# Reading a minibinder interface on Thalassobacter elongation factor P

The starting design is a helical minibinder of 82 residues that rests its first and third helices against strands and loops of its target, elongation factor P from Thalassobacter.

Target sequence: MLRQLGLAALMALMAGGAQAMICTFEAECFEQDGCMDSGFGFEVTTSDTGTLQFVTEFGDLDVVWSSDDIGTFSGLATGAGADYFLTTGSEGARLSVHLDGPVAVTYIGQCEGGL

Starting binder: QPNMPLMLAFMLAMRRVRKAVKFAEENPGVSKEELLKAIREIKDSFIEIVNSQTNITDEQRERAIRNFEKKYAKIEAEIEAQ

Predicted structure:
């Protein structure tokens, strides 16, 4: 029946886009090398076990603490040799990355969509 | 350091590629062929670094290389289109 096939395809398309916040960062700032254009980004998604993750080009990063409020999200994640603090709001997003060294890198961008 | 954090290796290599592209844009004497050679050397160095890591899984290694090459290929295509 046409309704069954059409509904299944429509549900798959809608489900694919509704469960992720997509973050893109146009600037990447090293403390001593300054800021330059960035192509870095990731998705914030719920894992199969119900925990949050940052899904990045170099691995899934476990969110170990988060806070969600009206129009804002904050999350602390770890993995791939670094610690990550993401904050989002009406004015965009900031990501602080801390690595051994010590090295701190700031990403400036925005997140779209919702958790 | 005997092992570099995977995230650091990836982002530093990609930053070096972007710096090479910017340098070529600011210096008309740099040929397309010279730029492509320079960024290929950066990619090869990144792959060597990732393959030498002992504290990552095979899945992490493969994913990092695949995604770096995908970003690299987009930059390469943009250079060729100029």
């Amino acid at each position: 029946m046409l309704r069954q096939l059409g509904l299944a395809a429509l549900m798959a398309l809608m489900a694919g886009g509704a469960q992720a916040m997509i973050c893109t960062f146009e600037a990447e700032c090293f403390e001593q090398d300054g800021c330059m254009d960035s192509g870095f980004g990731f998705e914030v998604t719920t894992s199969d076990t119900g925990t949050l993750q940052f899904v990045t080009e170099f691995g899934d990063l476990d969110v170990v603490w988060s806070s969600d409020d009206i129009g804002t999200f904050s999350g602390l994640a770890t993995g791939a040799g670094a610690d990550y603090f993401l904050t989002t709001g009406s004015e965009g997003a900031r990501l602080s990355v801390h690595l051994d060294g010590p090295v701190a890198v700031t990403y400036i961008g925005q997140c779209e969509g919702g958790l | 350091q005997p092992n570099m954090p995977l995230m650091l290796a990836f982002m530093l290599a990609m930053r070096r590629v972007r710096k090479a592209v910017k340098f070529a844009e600011e210096n008309p004497g740099v040929s397309k062929e010279e730029l492509l050679k320079a960024i290929r050397e950066i990619k090869d160095s990144f792959i060597e670094i990732v393959n030498s890591q002992t504290n990552i899984t095979d899945e992490q290694r493969e994913r990092a290389i695949r995604n770096f090459e995908k970003k690299y290929a987009k930059i390469e295509a943009e250079i060729e289109a100029q």

Every structure and outcome here comes from computation, and no affinity has been measured.

Early in helix 1, nonpolar side chains meet a hydrophobic target surface that includes Phe30, Phe58 and Leu99. Further along, the binder's Arg15, Arg18 and Lys19 face the target's acidic Glu28 and Asp33. Helix 3 lays Arg63, Asn67 and Lys71 along the target segment from Thr56 to Asp60. Mutations are always in the binder, and each mutant is made from, and compared with, the best design so far, called the incumbent.

## Helix 1 and its leading loop

The first mutant combines P2K, in the leading loop, with A13G and R16G in helix 1. By the model it is far more likely to bind, and it becomes the incumbent. None of these positions holds a lasting contact with the target before or after, although the binder's Ala64 now meets target Phe58. The contacts do not explain so large a gain.

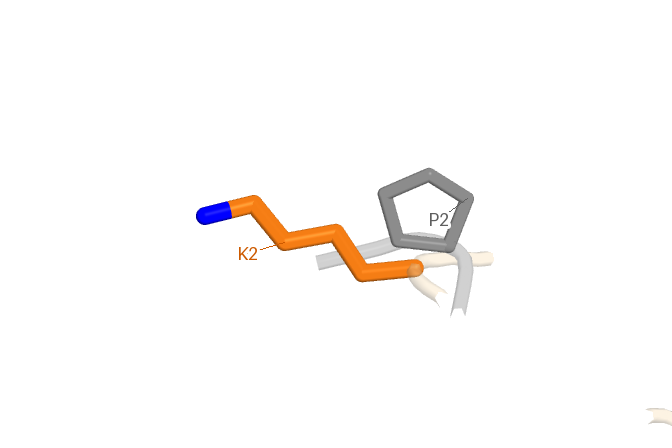
P2K, with the old side chain in gray and the new in orange; target residues, blue in other close-ups, are too distant to appear. These views use one predicted model apiece and draw its polar contacts as dashes; the text follows the consensus of the predictions, so the two can differ.

P5G leaves the predicted chance of binding about the same. The loop proline lies against target Gly81 and Leu99, whereas glycine only grazes Ala80 and Gly81. The binder's Leu6 gains contact with target Ala80, which may compensate. The incumbent keeps Pro5.

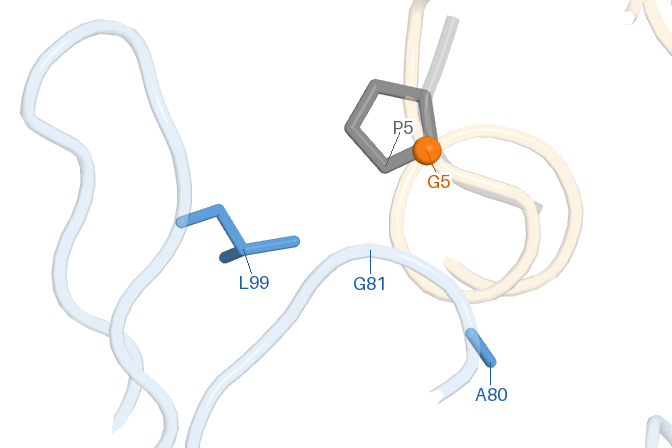
P5G beside target Ala80, Gly81 and Leu99.

## Polar and nonpolar contacts of helices 1 and 3

With L8E, A64P and K71R together, binding becomes far less likely in the model. In the incumbent, Leu8 touches target Leu99, Ala64 touches target Phe58, and Lys71 forms a salt bridge with target Glu57. The mutant cannot be placed reliably, so its contacts are unknown. A carboxylate on a hydrophobic surface and a proline inside helix 3 are both plausible liabilities.

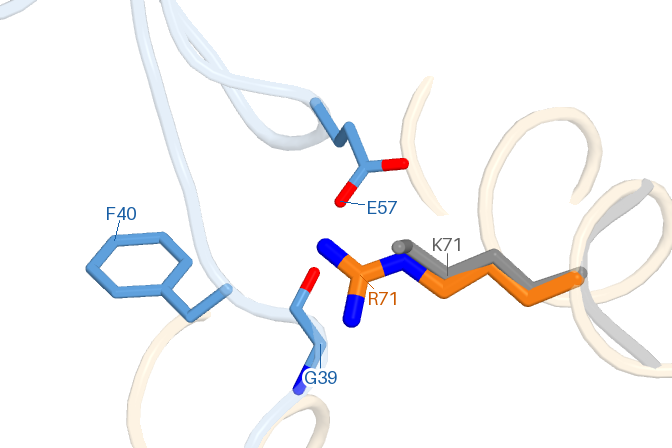
K71R, laid onto the incumbent's pose, near target Gly39, Phe40 and Glu57.

K19L, in helix 1, lowers the modelled likelihood of binding. Leucine keeps the lysine's contact with target Met36 but cannot replace its salt bridge to Asp33. The binder's Arg15 also loses its bridge to that aspartate, and both Leu12 and Arg15 come away from target Phe30. The charge at position 19 seems to help seat this stretch of helix.

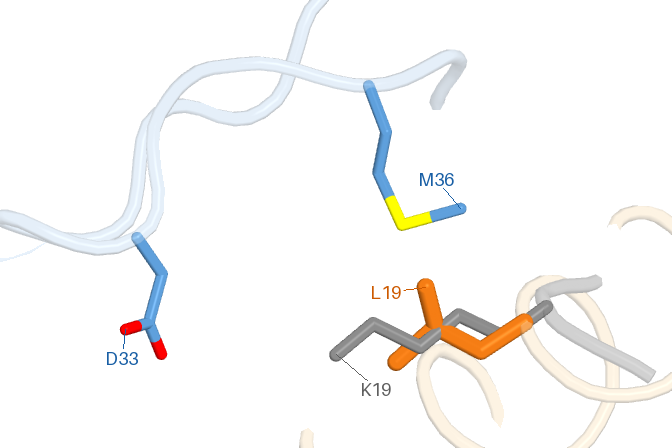
K19L opposite target Asp33 and Met36.

A mutant carrying P5I, F10M and N67V is predicted to be much less likely to bind. Before the change, Pro5 rests on target Gly81 and Leu99, Phe10 covers target Glu57 and Phe58, and Asn67 hydrogen-bonds to the backbone of that glutamate. No trustworthy arrangement emerges afterwards. Valine's side chain cannot make the hydrogen bond and methionine lacks a flat ring, but the three effects cannot be separated.

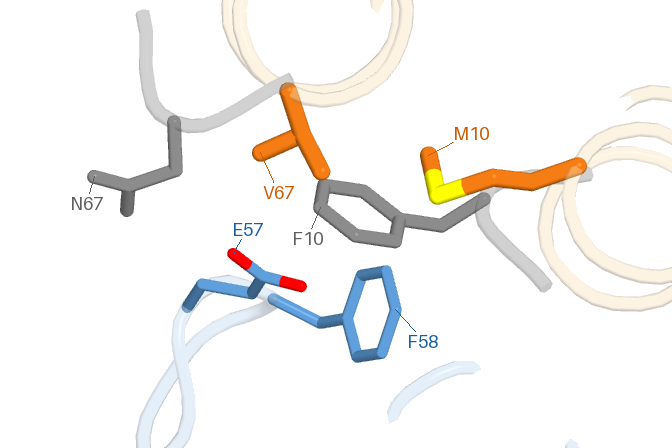
N67V and F10M around target Glu57 and Phe58.

## The hydrophobic surface around target Phe58 and Val97

M7A makes binding more likely, by the model, and is carried forward. Near the start of helix 1, Met7 reaches target Phe58, Tyr84, Val97 and Tyr107. Alanine touches Phe58 and Ala80 and preserves the backbone hydrogen bond to Ala80. Meanwhile the binder's Met11, a turn along the helix, picks up target Val97. Perhaps the smaller residue lets the helix settle while its neighbour takes over some of the packing.

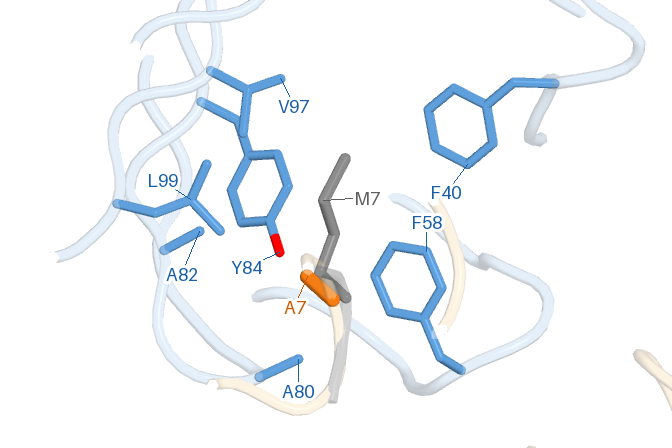
M7A among target Phe58, Ala80, Tyr84 and Val97.

Pairing L6A with M11F sharply reduces the predicted chance of binding. Leu6 lies on target Phe58, while alanine merely brushes Ala80. At position 11, phenylalanine keeps target Tyr107 and adds Phe40 and Phe58, but gives up Val97. The cost may come from the missing leucine, from a rigid ring replacing a flexible chain, or from both.

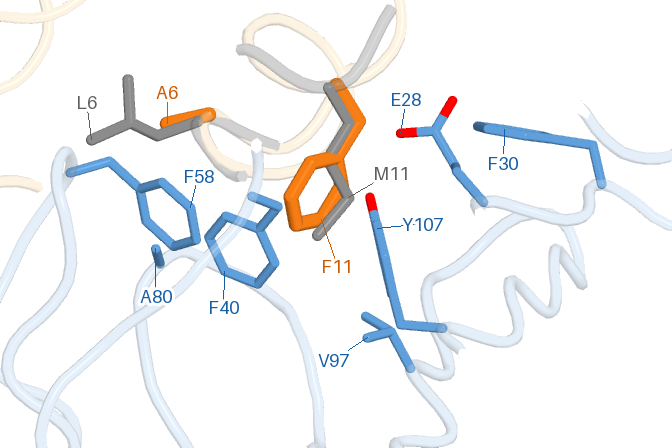
M11F and L6A with target Phe40, Phe58, Ala80, Val97 and Tyr107.

A7L yields a design that the model finds far less likely to bind. Leucine reaches target Tyr84 and Leu99 as well as Phe58, but the backbone hydrogen bond to Ala80 disappears. The binder's Leu8, Phe10 and Met11 also lose target Leu99, Phe58 and Val97, respectively. Since both alanine and the unbranched methionine allow that hydrogen bond, leucine's branched bulk probably wedges the helix out of position.

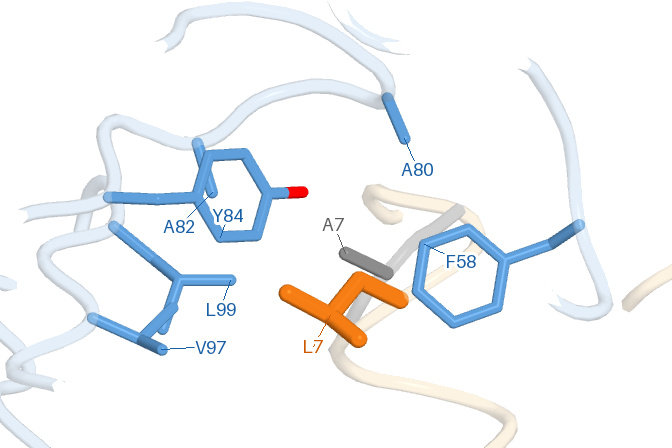
A7L facing target Phe58, Ala80, Tyr84 and Leu99.

## The rim of the interface and beyond

The combination of P5Q, R18K and R63H is less likely to bind, according to the model. Gln5 retains the proline's partners and adds target Asp100. Arg18 leans on target Ser38, whereas lysine only skims that region. In helix 3, His63 keeps the hydrogen bond to the backbone of target Thr56 and trades Gly59 for Phe58, but loses the salt bridge to Asp60. That lost charge pair is a reasonable suspect, though it is not tested alone.

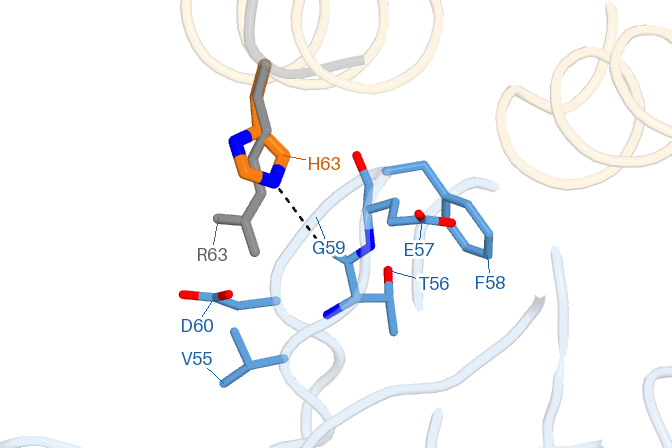
R63H along the target segment from Val55 to Asp60.

K71R by itself makes no appreciable difference to predicted binding, so Lys71 stays. Either side chain hydrogen-bonds to the backbone of target Gly39 and pairs with Glu57. This suggests that the earlier drop with L8E, A64P and K71R comes from one or both of the other mutations.

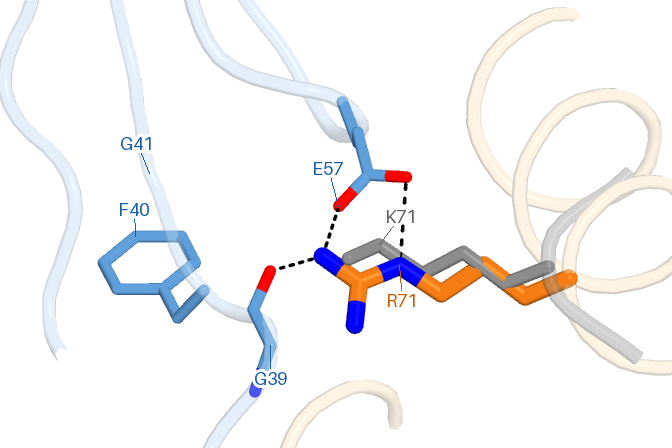
K71R next to target Gly39, Phe40, Gly41 and Glu57.

After K37A in helix 2 and Q60E in helix 3, the model finds binding about as likely as before. Neither position engages the target consistently in either design, which fits the lack of effect. The incumbent is unchanged.

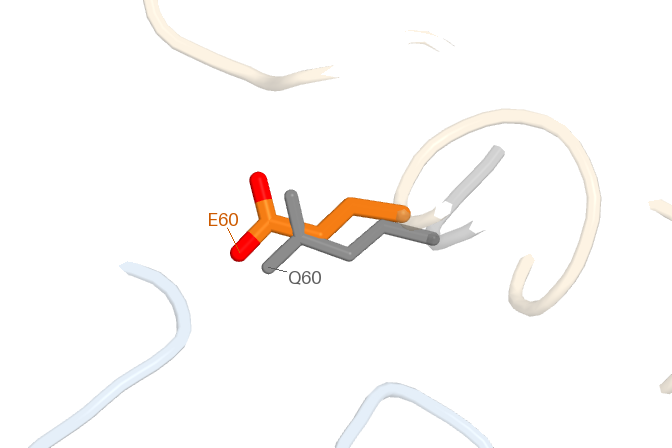
Q60E, with no target residue near enough to draw.

## Side chains along helices 1 and 3

A7V with M11E makes binding far less likely in the prediction. In the incumbent, Ala7 fits against target Phe58 and Ala80, and Met11 against target Val97 and Tyr107. The mutant's placement is too uncertain to read. Valine may crowd position 7, as leucine appears to, and glutamate would bring a charge onto a nonpolar surface close to target Glu28.

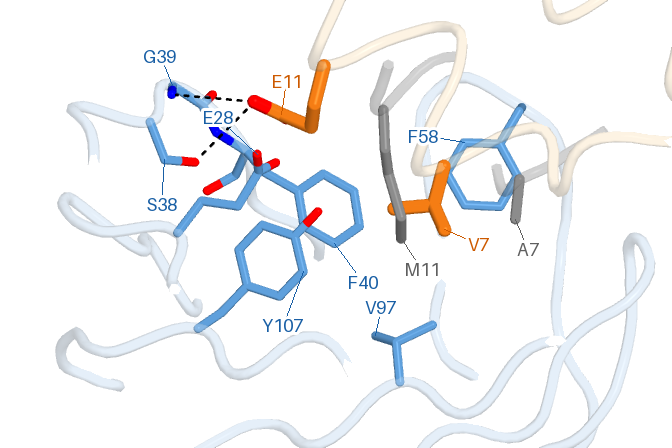
M11E and A7V with target Glu28, Phe58, Val97 and Tyr107.

Introducing A64Y and N67R into helix 3 also cuts the computed chance of binding steeply. Ala64 sits against target Phe58 and Asn67 bonds to the backbone of target Glu57, but the model offers no dependable complex for their replacements. Both are much larger, so there may be too little room between this helix and the target.

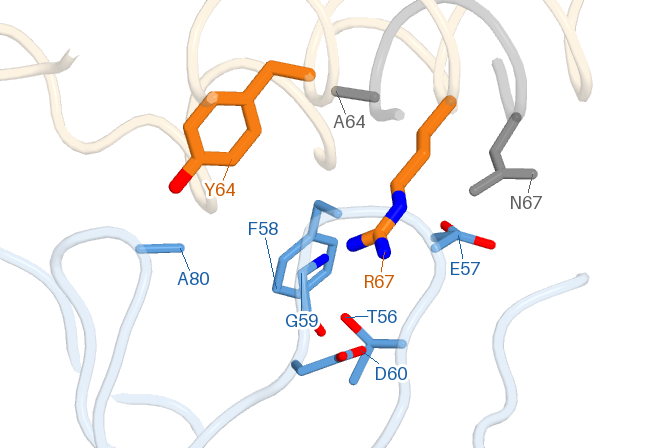
N67R and A64Y beside target Thr56 to Asp60 and Ala80.

The mutant with A9I in helix 1 and E69K in helix 3 is more likely to bind, by the model, and takes over as incumbent. Neither site has a persistent target partner before or after, so contacts do not account for the gain. A more positive binder might suit this acidic target, or the fold might be steadier, but both ideas are conjecture.

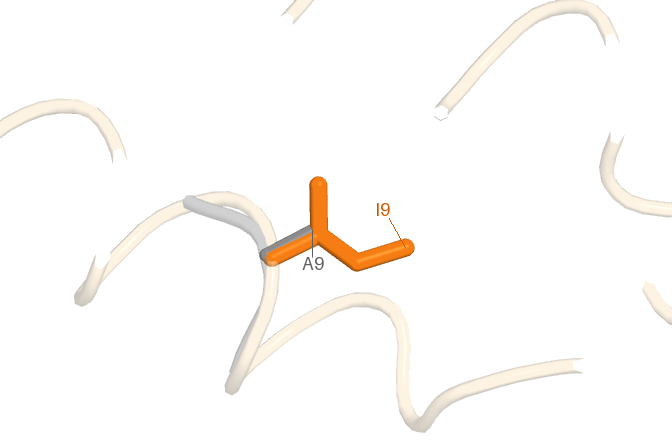
A9I, with no target residue within drawing range.

## Helix 1 around target Glu28, Phe30 and Asp33

R15N leaves the design far less likely to bind in the model. Arginine forms salt bridges with target Glu28 and Asp33, hydrogen-bonds to the backbones of Glu28 and Gly34, and lies across Phe30 and Met36. Asparagine manages only a hydrogen bond to Glu28 and contact with Phe30, and the binder's Leu8 slips off that ring. A short, neutral amide apparently cannot replace arginine's reach and charge.

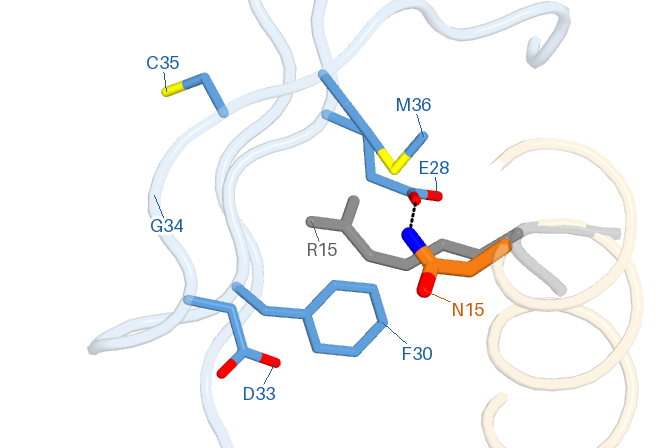
R15N amid target Glu28, Phe30, Asp33, Gly34 and Met36.

For F10L together with L12H, the predicted likelihood of binding falls a long way. Phe10 normally covers target Glu57 and Phe58, and Leu12 meets target Phe30. No reliable pose shows what the new residues do. Losing the aromatic ring at one site or adding polarity at the other could weaken the packing.

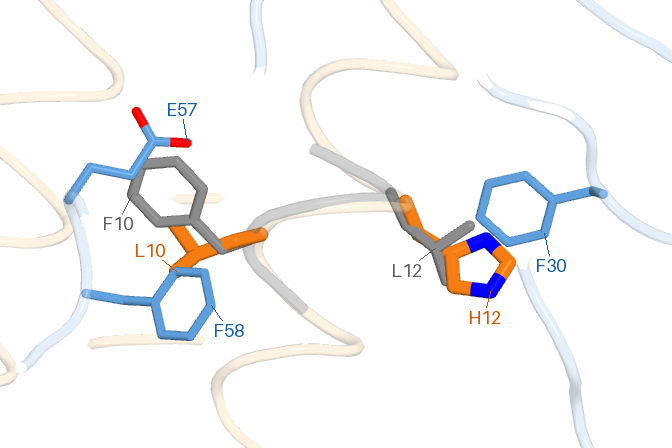
F10L and L12H near target Phe30, Glu57 and Phe58.

L8F plus K19E is much less likely to bind, as the model sees it. Phe8 touches the same target residues as leucine: Phe30, Leu99 and Val103. Glu19 stays on target Met36 but loses the salt bridge to Asp33, as does the binder's Arg15. The echo of K19L points to the charge reversal, although a cost from the larger Phe8 cannot be excluded.

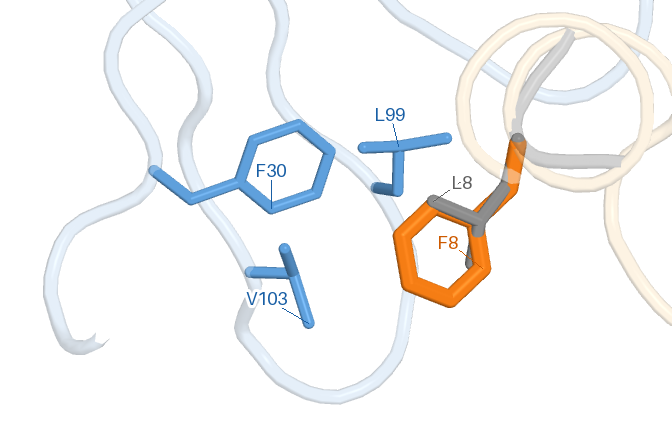
L8F against target Phe30, Leu99 and Val103.

With M11A, modelled binding becomes far less likely. Methionine rests on target Val97 and Tyr107, while alanine scarcely reaches Glu28, Phe30 and Tyr107. New contacts from the binder's Arg15 and Arg63 do not make up the difference. The same truncation that helps at position 7 probably leaves a gap here.

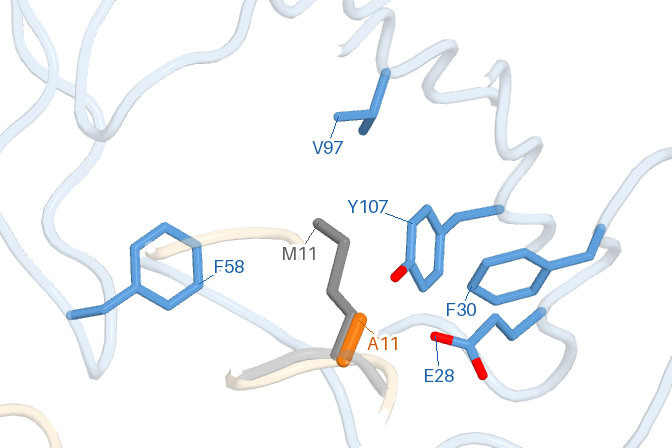
M11A with target Glu28, Phe30, Phe58, Val97 and Tyr107.

## The interface as a whole

The best design carries P2K, M7A, A9I, A13G, R16G and E69K. By the model it is far more likely to bind than the start, and its interface is predicted with confidence.

Final binder: QKNMPLALIFMLGMRGVRKAVKFAEENPGVSKEELLKAIREIKDSFIEIVNSQTNITDEQRERAIRNFKKKYAKIEAEIEAQ

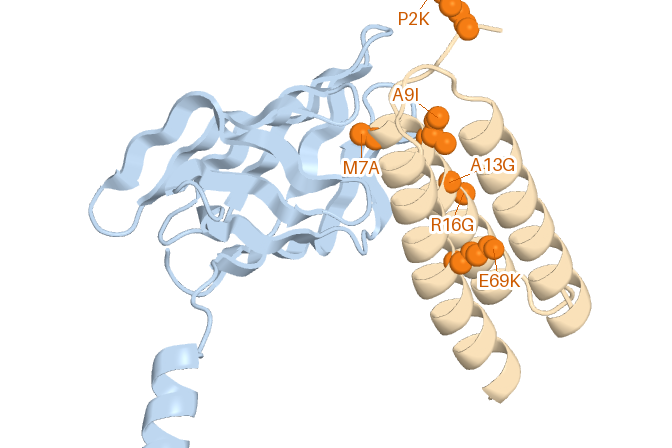
The final complex, with the target pale blue, the binder pale orange, and side chains that differ from the start as orange spheres.

The predictions favor a nonpolar face early in helix 1. Binder position 7 does best with a small alanine that keeps the backbone hydrogen bond to target Ala80, while Met11 supplies the reach to target Val97 and Tyr107. The binder's Leu6, Leu8, Phe10 and Leu12 complete this face, though they are only mutated in combinations.

Around that face, the model prefers positive charges opposite the target's acids: Arg15 for target Glu28 and Asp33, Lys19 for target Asp33, probably Arg63 for target Asp60, and lysine or arginine at 71 for target Glu57. Helix 3 appears best served by a compact Ala64 and a hydrogen-bonding Asn67.

The predictions argue against branched bulk at binder position 7, shortening Met11 or Arg15, and removing the positive charge at 19. Less directly, they also warn against acids on the nonpolar face and against proline or large side chains where helix 3 runs close to the target.